Refining a Nanobody Against Glucose 1-Dehydrogenase

The surface of glucose 1-dehydrogenase covered by this nanobody consisted largely of loops, bordered by helices and a short strand, and it mixed exposed backbone with hydrophobic and charged side chains. All structures and binding outcomes described here were computed, and none was measured.

The target sequence was: MKRLVTVVTGGSRGIGAATCLRLAADGHDVVVGYLGDARAAEDVAEAVRRTGARSVCVQGDTSVEADVERLFAAAERQLGPVTGLVNNAGVTGPFGRLADADPADLRRVVEVNLLGTLLCSRRAAQVMAARGNGVIVNVSSSAAALGSPGDHVHYAATKAAVDTLTLGLAQELGPDGIRVNAVAPGVIDTEIHARTGDPDRPRRPAASIPLRRPGQPEEIAAAIAWLMSPEASYATGTVMRVSGGR

The starting nanobody, 126 residues long, was: QVQLVESGGGLVQAGGSLRLSCAVSGRTIRQFTVGWFRQAPGKEREFVATIIARDGSTLYADSVKGRFTISRDTAKNMVFLQMNSLKIEDTALYYCAVDVNNYEGGFTGPLEYDYWGQGTQVTVSS

Backbone model:
């Protein structure tokens, strides 16, 4: 009996947490990769287990090769051979203009968003190629196409690199039976809310989004789950924009 | 190279108020998320509140919602925690911390924060 075992990086909150739960409902056992919030990660794993799926949490920094090695070793020891990877861990880095950013902070953004994606994908490709099947979904951003001027152009650049990585890796791994795609979310309503008791505090304007609202993490998780599923059997190398039209 | 200095702690009766301050140097809080954490005797460090760099959005632990307010003064590079309706269980050492990565989706874990202050003691008496 072949079990679906999926590693989700950045799995403790937001899109990552919603993805863990959606994949569990779709019959995956799930590794919740996380860096800093063990309680949040364990809450996700417990919710996954309530669906009847197996789950483990693994702490690590995906930009560190030893941590990635430990992540995949734990997945295989506790759940079985890895069949899927969702690269969701990411940072925006310093908010503001590029000229105001400390170079060390820029280096870190590249390390997490690009090197971390490379290291996890490299390890997944090794395991999946040995078995002749697998699915990788990268969480990119609509910022990759839009540039994010004034906010975080460095972040946008790393997500554009992830988009190119997605295409190249899909072409390289297709003969090995491995599909590689990305989702590019727009503005997503995560757990962040203003809780000051001021109901008139301005929220981010939805007027620039054609669907007139931010997306929910579950809406992105649905797209990821479809790309992970057999229904997407001919989809590889695509970057699916899920942005409300933005 | 980032330093954080908390102040404003002290002894207060239950139902009272305190305002904690956190002075940050070495990085501008306009660019980075800042959070407050606390550690009660014999317990692990726990999340209290955070204010997000991008738009000043805030997040609170359930145990303090409606009673605590996080705010910032980016011109002075300071973050504040207004604590109202204090309870005996709020007694703890309070730390501020800055996340120089701005991790997507996660602001409540202590390991997501890179630089920490020394803490300021809050003691709530009956």
């Amino acid at each position: 009996m072949k079990r679906l075992v999926t590693v989700v990086t950045g799995g403790s909150r937001g899109i990552g947490a919603a993805t863990c739960l959606r994949l569990a409902a779709d019959g995956h056992d799930v590794v919740v990769g996380y860096l800093g919030d063990a309680r949040a990660a364990e809450d996700v794993a417990e919710a996954v287990r309530r669906t009847g799926a197996r789950s483990v949490c693994v702490q690590g920094d995906t930009s560190v090769e030893a941590d990635v090695e430990r992540l995949f070793a734990a997945a295989e020891r506790q759940l079985g051979p890895v069949t899927g990877l969702v690269n969701n861990a990411g940072v925006t880095g310093p908010f503001g203009r590029l000229a105001d950013a400390d170079p060390a902070d820029l280096r870190r953004v590249v390390e997490v968003n690009l090197l971390g994606t490379l290291l996890c994908s490299r390890r997944a490709a090794q395991v999946m190629a040995a078995r002749g099947n697998g699915v990788i979904v990268n969480v990119s951003s609509s910022a990759a196409a839009l540039g994010s001027p004034g906010d975080h152009v460095h972040y946008a650049a790393t997500k554009a690199a992830v988009d190119t990585l997605t295409l190249g890796l899909a072409q390289e791994l297709g003969p090995d039976g491995i599909r590689v795609n990305a989702v590019a979310p727009g503005v997503i309503d995560t757990e962040i809310h203003a809780r000051t008791g001021d109901p008139d505090r301005p929220r981010r304007p939805a007027a620039s989004i054609p669907l007139r609202r931010p997306g929910q993490p579950e809406e992105i998780a649905a797209a990821i789950a479809w790309l992970m599923s057999p229904e997407a059997s001919y989809a590889t190398g695509t970057v699916m924009r899920v942005s409300g039209g933005r | 190279q980032v330093q954080l200095v908390e102040s404003g702690g002290g002894l207060v009766q239950a139902g009272g108020s305190l305002r904690l301050s956190c002075a940050v140097s070495g990085r501008t809080i306009r660019q980075f998320t800042v959070g407050w954490f606390r550690q009660a005797p014999g317990k692990e460090r726990e999340f209290v509140a955070t204010i997000i760099a991008r738009d000043g959005s805030t997040l609170y632990a359930d145990s303090v919602k409606g009673r605590f307010t996080i705010s910032r003064d980016t011109a002075k590079n300071m973050v504040f925690l207004q604590m109202n309706s204090l309870k005996i269980e709020d007694t703890a050492l309070y730390y501020c911390a800055v996340d120089v990565n701005n991790y997507e989706g996660g602001f409540t874990g202590p390991l997501e924060y890179d630089y920490w202050g020394q803490g300021t003691q809050v003691t709530v008496s009956s």

Residues are numbered sequentially along each chain, not by an antibody convention. The binder's CDR3 ran along target residues G90 to G93 and reached R13, L35, G36 and D37. CDR1 lay near target P94, F95, D102 and D105, while CDR2 approached D151, E191 and R204. Each variant was made from, and compared with, the working design, meaning the best one so far.

The first variant combined F32P in CDR1 with T58S in CDR2, and scoring it suggested much poorer binding. Binder F32 had rested against target P94 and D105, whereas T58 only grazed target R195. No reliable complex could be modelled. Proline removes the aromatic ring and constrains the backbone, which makes it the likelier cause, but the changes were not tested separately.

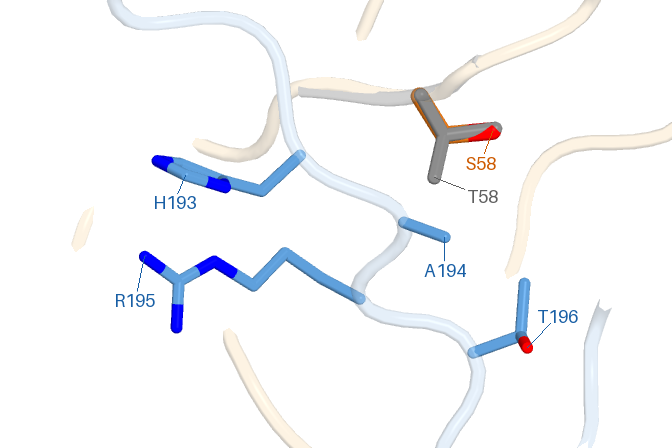
T58S, laid onto the earlier pose, is shown near target H193, A194, R195 and T196, with the old side chain gray, the new one orange and target residues blue. The close-ups each come from a single predicted structure, whose polar contacts are dashed; the text follows the consensus of the predictions, so the two can differ.

Bearing R54T in CDR2, the binder was predicted to bind with about the same strength. Threonine kept the contact with target F95 and gave up the salt bridge to target D151. It also removed a positive charge close to target R204, so the lost attraction and the relieved repulsion may have cancelled. The working design was retained.

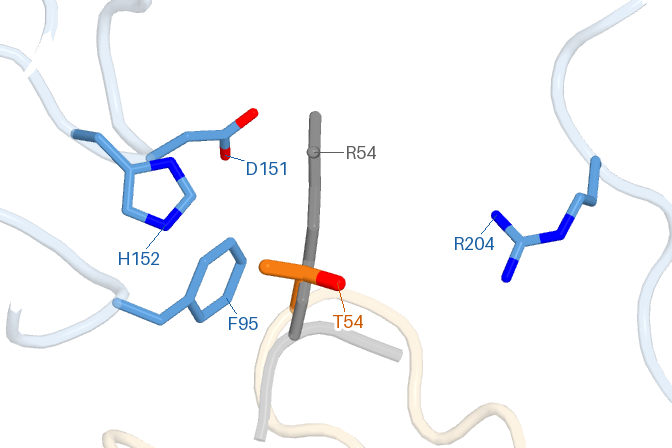
R54T is shown with target F95, D151, H152 and R204.

With G105Y in CDR3, predicted binding weakened sharply. The glycine had lain lightly against target R13 and G14, and the variant had no dependable placement on the target. An aromatic ring may have been too bulky for this spot.

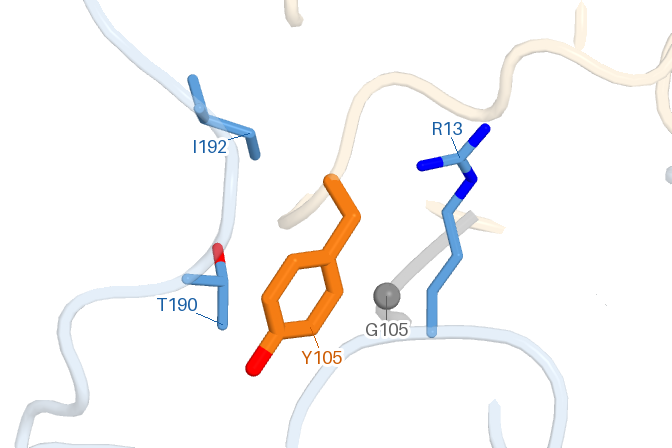
G105Y, laid onto the earlier pose, is shown with target R13, T190 and I192.

Once R27H in CDR1 and G106Y in CDR3 were introduced, the binder was expected to bind far more loosely. Binder R27 had formed salt bridges with target D102 and D105, and G106 had skimmed target R13 and E191. The resulting pose was too uncertain to interpret. Either the loss of charge or the added bulk could have been responsible.

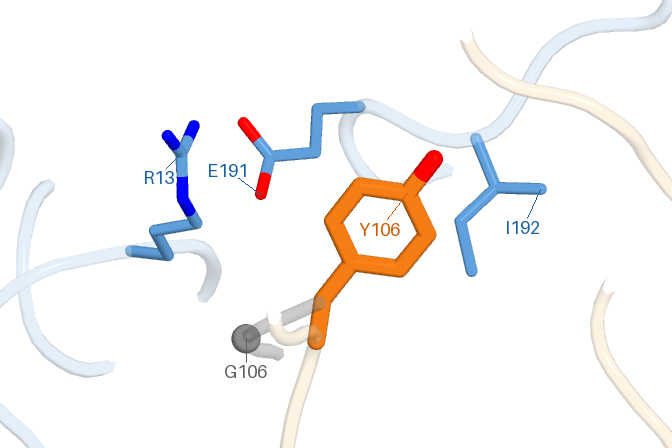
G106Y, laid onto the earlier pose, is shown with target R13, E191 and I192.

Computed affinity following Q31Y in CDR1 and R54D turned out much lower. Binder Q31 had lain against target P94 and made hydrogen bonds to the backbone of F95 and D100. Aspartate at 54 would bring a negative charge toward target D151. Both changes could plausibly do harm, but no trustworthy pose emerged to distinguish them.

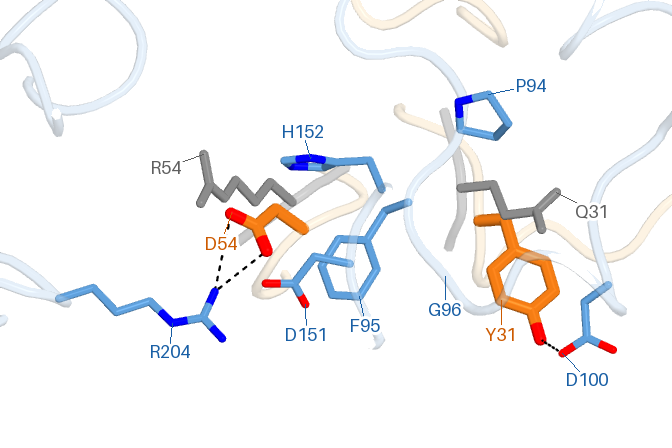
R54D and Q31Y are shown with target P94, F95, G96, D100, D151, H152 and R204.

Scoring F32R together with L59N in CDR2 suggested far poorer binding. Both changes put polar groups in place of hydrophobic side chains, F32 against target P94 and D105, and L59 against target E191. The model found no convincing complex, so any attraction between the new arginine and target D105 was evidently insufficient.

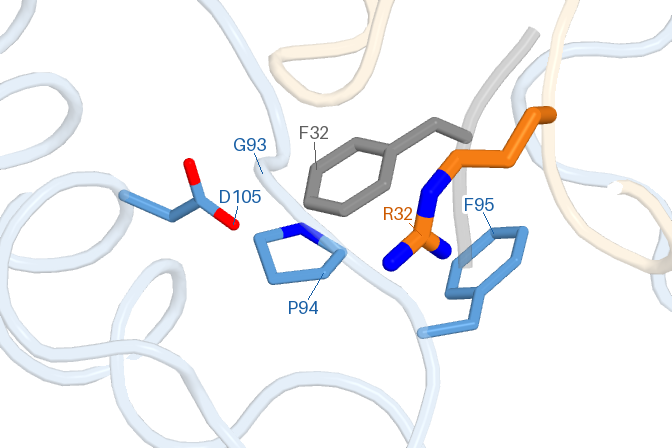
F32R is shown with target G93, P94, F95 and D105.

Bearing R27H and the CDR2 change D55N, the binder was predicted to bind less strongly. Histidine only brushed target D102 and D105, and asparagine lost the salt bridge to target R204 and a backbone hydrogen bond with R201. Binder L59 gained contact with target I192. The loss of charge pairs at two sites probably outweighed that gain.

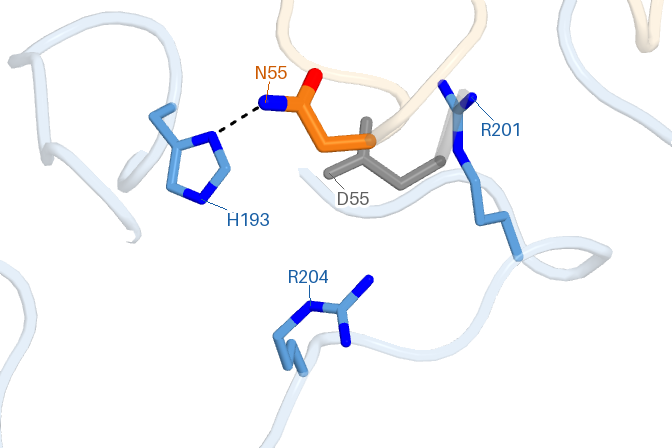
D55N is shown with target H193, R201 and R204.

With R30S in CDR1 and R54F, predicted binding held roughly steady. Binder position 30 made only glancing contact with target F95 before and after. Phenylalanine at 54 packed against F95, as arginine and threonine had, again suggesting that the salt bridge to target D151 was dispensable. Neither change was kept.

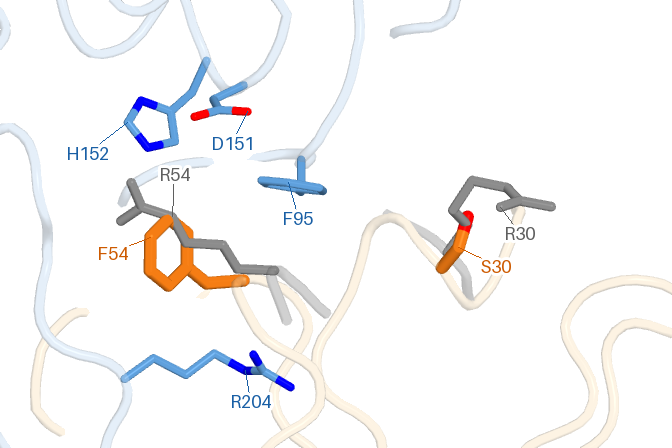
R54F and R30S are shown with target F95, D151, H152 and R204.

Once T108S was made in CDR3, the binder was expected to bind much as before. Threonine had packed against target R13 and hydrogen-bonded to R13 and D37, whereas serine made no consistent contact. Binder E112 gained a salt bridge to target R13 and L59 met target I192, which may have compensated. The working design kept its threonine.

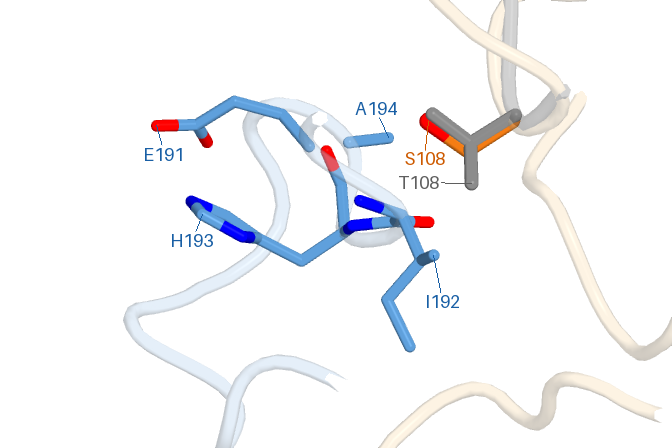
T108S is shown near target E191, I192, H193 and A194, with the old binder laid onto the new pose.

Computed affinity following E104I in CDR3 turned out higher. Isoleucine preserved the backbone hydrogen bond with target G90 and the packing against G90, V91, T92 and Y155, while losing a hydrogen bond to Y155 and a salt bridge to K159. A polar group must shed water to enter a close-packed site, and glutamate's bonds may not have repaid that cost. This variant became the working design.

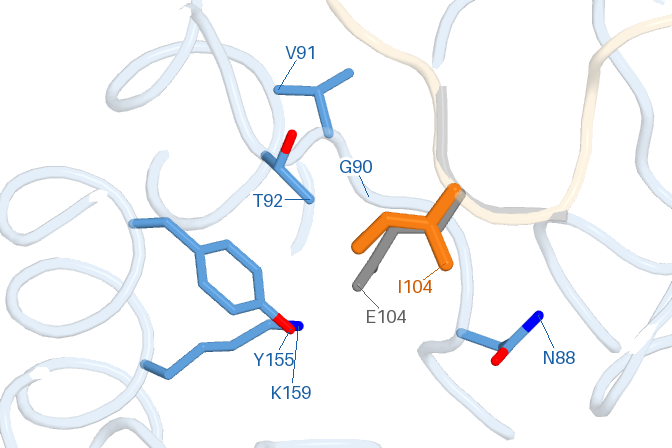
E104I is shown with target N88, G90, V91, T92, Y155 and K159.

Scoring P110G in CDR3 suggested poorer binding. Both residues made only faint contact with target G36, but nearby binder T108 lost its packing against target R13. Proline restricts the backbone and glycine frees it, so P110 may have served by holding the loop in shape.

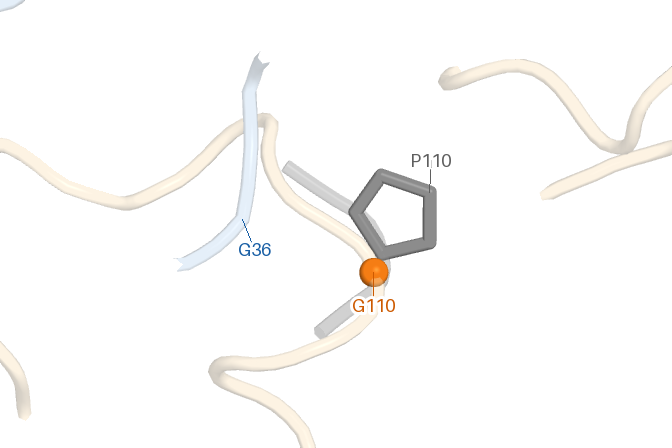
P110G is shown with target G36.

Bearing I104Q, the binder was predicted to bind much less strongly. Glutamine kept isoleucine's contacts and restored the hydrogen bond to target Y155. Elsewhere, binder R54 lost its salt bridge to target D151 and T108 its packing against target R13. Isoleucine had now outperformed both glutamate and glutamine, suggesting that this site valued a nonpolar side chain above an extra hydrogen bond.

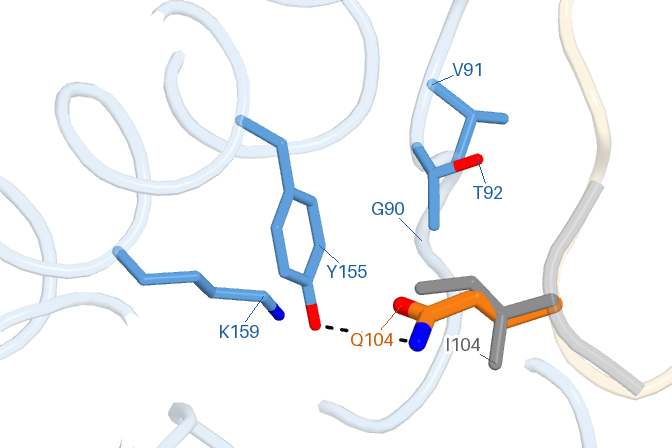
I104Q is shown with target G90, V91, T92, Y155 and K159.

With Q31F and the CDR2 change G56N, predicted binding fell steeply, and the binder could not be placed with confidence. Phenylalanine cannot donate a side-chain hydrogen bond like that from Q31 to the backbone of target D100. Binder G56, at the fringe of target G197 and D198, may have needed glycine's flexibility. An aromatic residue at 31 had now fared badly twice, though never alone.

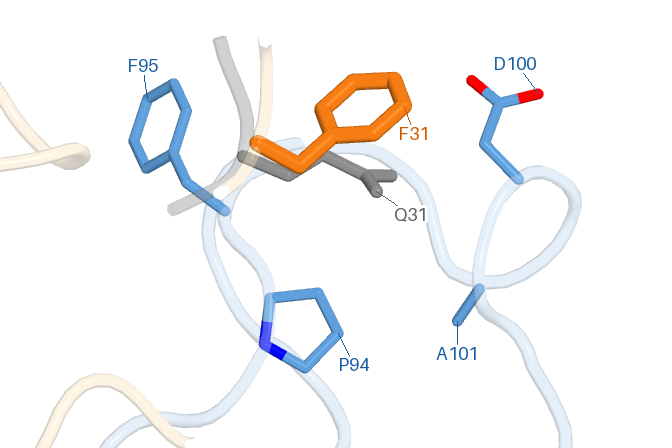
Q31F is shown with target P94, F95, D100 and A101.

Once A53I in CDR2 and N102F in CDR3 were introduced, the binder was expected to bind far more loosely. Binder A53 had scarcely reached target F95, but N102 had hydrogen-bonded to the backbone of target T92 and G93. No credible pose remained. A large ring would seem ill suited to that close polar fit, although the bulkier isoleucine could also have contributed.

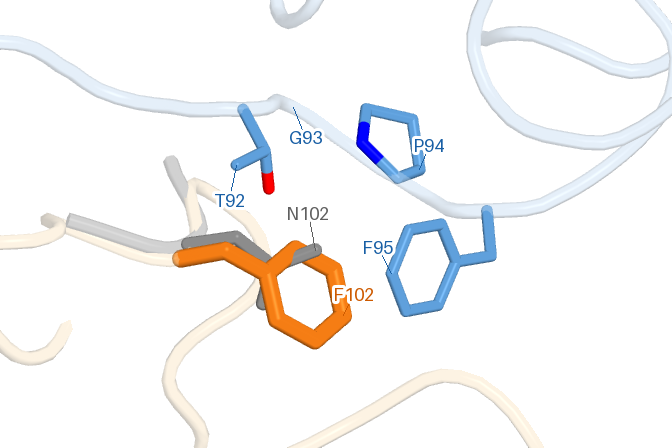
N102F is shown with target T92, G93, P94 and F95.

Computed affinity following N102D and G109S, both in CDR3, turned out much lower. Aspartate bonded to target T92 but lost asparagine's contacts with G93, perhaps because its side chain cannot donate a hydrogen bond. Serine added a hydrogen bond to target D37. The pose shifted, with binder N101 losing its backbone bond to target G93 and its packing against R108, and binder T108 its packing against target R13.

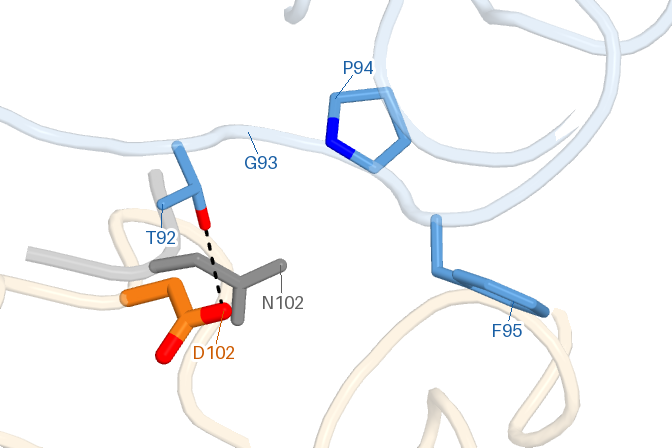
N102D is shown with target T92, G93, P94 and F95.

Scoring N101L with G105D, both in CDR3, suggested better binding. Leucine gave up a hydrogen bond to target R108 but kept the backbone bond to G93 and packed against V91, D105 and R108, whose side chains all offer some nonpolar surface. The binder's new D105 packed against target R13 and G14, where a small acidic residue might fit better than tyrosine had, although no salt bridge was seen.

Elsewhere, binder T58 gained a backbone hydrogen bond with target H193, and V100 took up the contact with target D105 that F32 lost. Binder Y103 lost its hydrogen bond to target R108, and E112 its packing against target G36. Neither change could be credited alone, and both entered the working design.

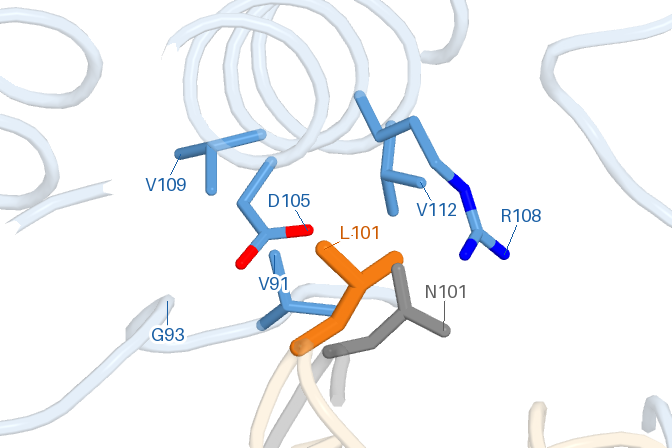
N101L is shown with target V91, G93, D105, R108, V109 and V112.

Bearing L101M and G109S, the binder was predicted to bind much less strongly. Methionine reproduced leucine's contacts, and serine gained a hydrogen bond to the backbone of target G36 and packing against D37, so local contacts did not explain the decline. Binder R27 lost packing against target D102, T58 its bond with target H193, and L111 its contact with target L35. G109S had appeared in two poor variants, which cast suspicion on it without isolating it.

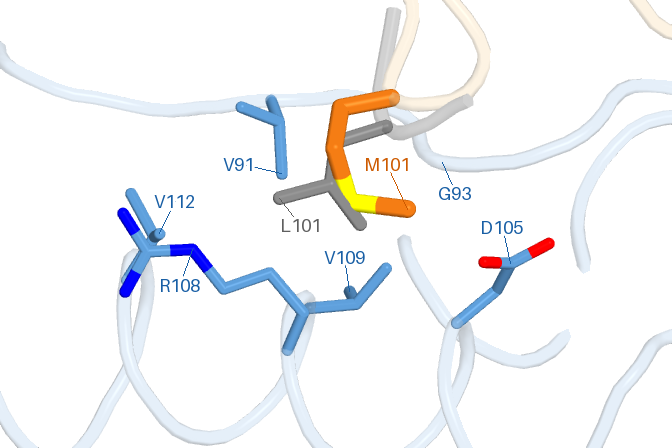
L101M is shown with target V91, G93, D105, R108, V109 and V112.

The best design overall therefore carried N101L, E104I and G105D. It had a confidently modelled interface and was predicted to bind far better than the starting nanobody.

Its sequence was: QVQLVESGGGLVQAGGSLRLSCAVSGRTIRQFTVGWFRQAPGKEREFVATIIARDGSTLYADSVKGRFTISRDTAKNMVFLQMNSLKIEDTALYYCAVDVLNYIDGFTGPLEYDYWGQGTQVTVSS

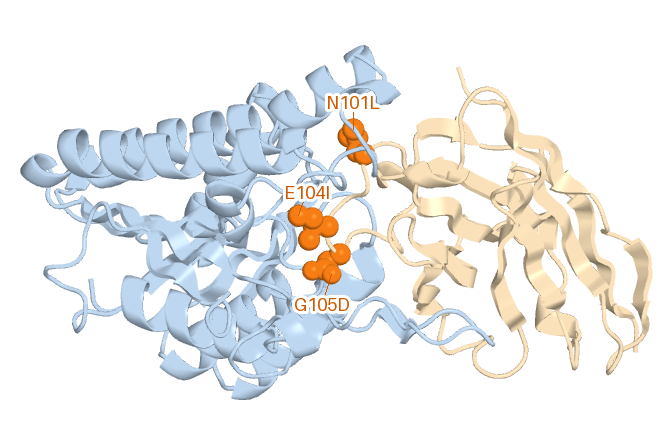
The whole final complex is shown with the target pale blue, the binder pale orange and the side chains that differ from the start as orange spheres.

The predictions favored a binder whose CDR3 followed the backbone of target G90 to G93, with hydrogen bonds from binder positions 101, 102 and 104. The clearest preference was for hydrophobic isoleucine at 104, against target V91, T92 and Y155. Leucine at 101 and aspartate at 105 were favored as a pair, with asparagine retained at 102 and Y103 lying on target L35 and V91. Around this core, the best design kept R27 beside target D102 and D105, Q31 beside target P94 and F95, and CDR2 contacts along target E191 to H193. Position 54 accepted arginine, threonine or phenylalanine against target F95.

The predictions argued against glutamate or glutamine at binder position 104, tyrosine at 105 and glycine at 110. Evidence from paired changes also counselled caution in replacing R27, F32, D55 or N102, placing aromatic rings at 31 or 106, or putting serine at 109. On this surface, an added hydrogen bond was a poor guide to predicted binding, and close packing by a well-shaped loop appeared to matter more.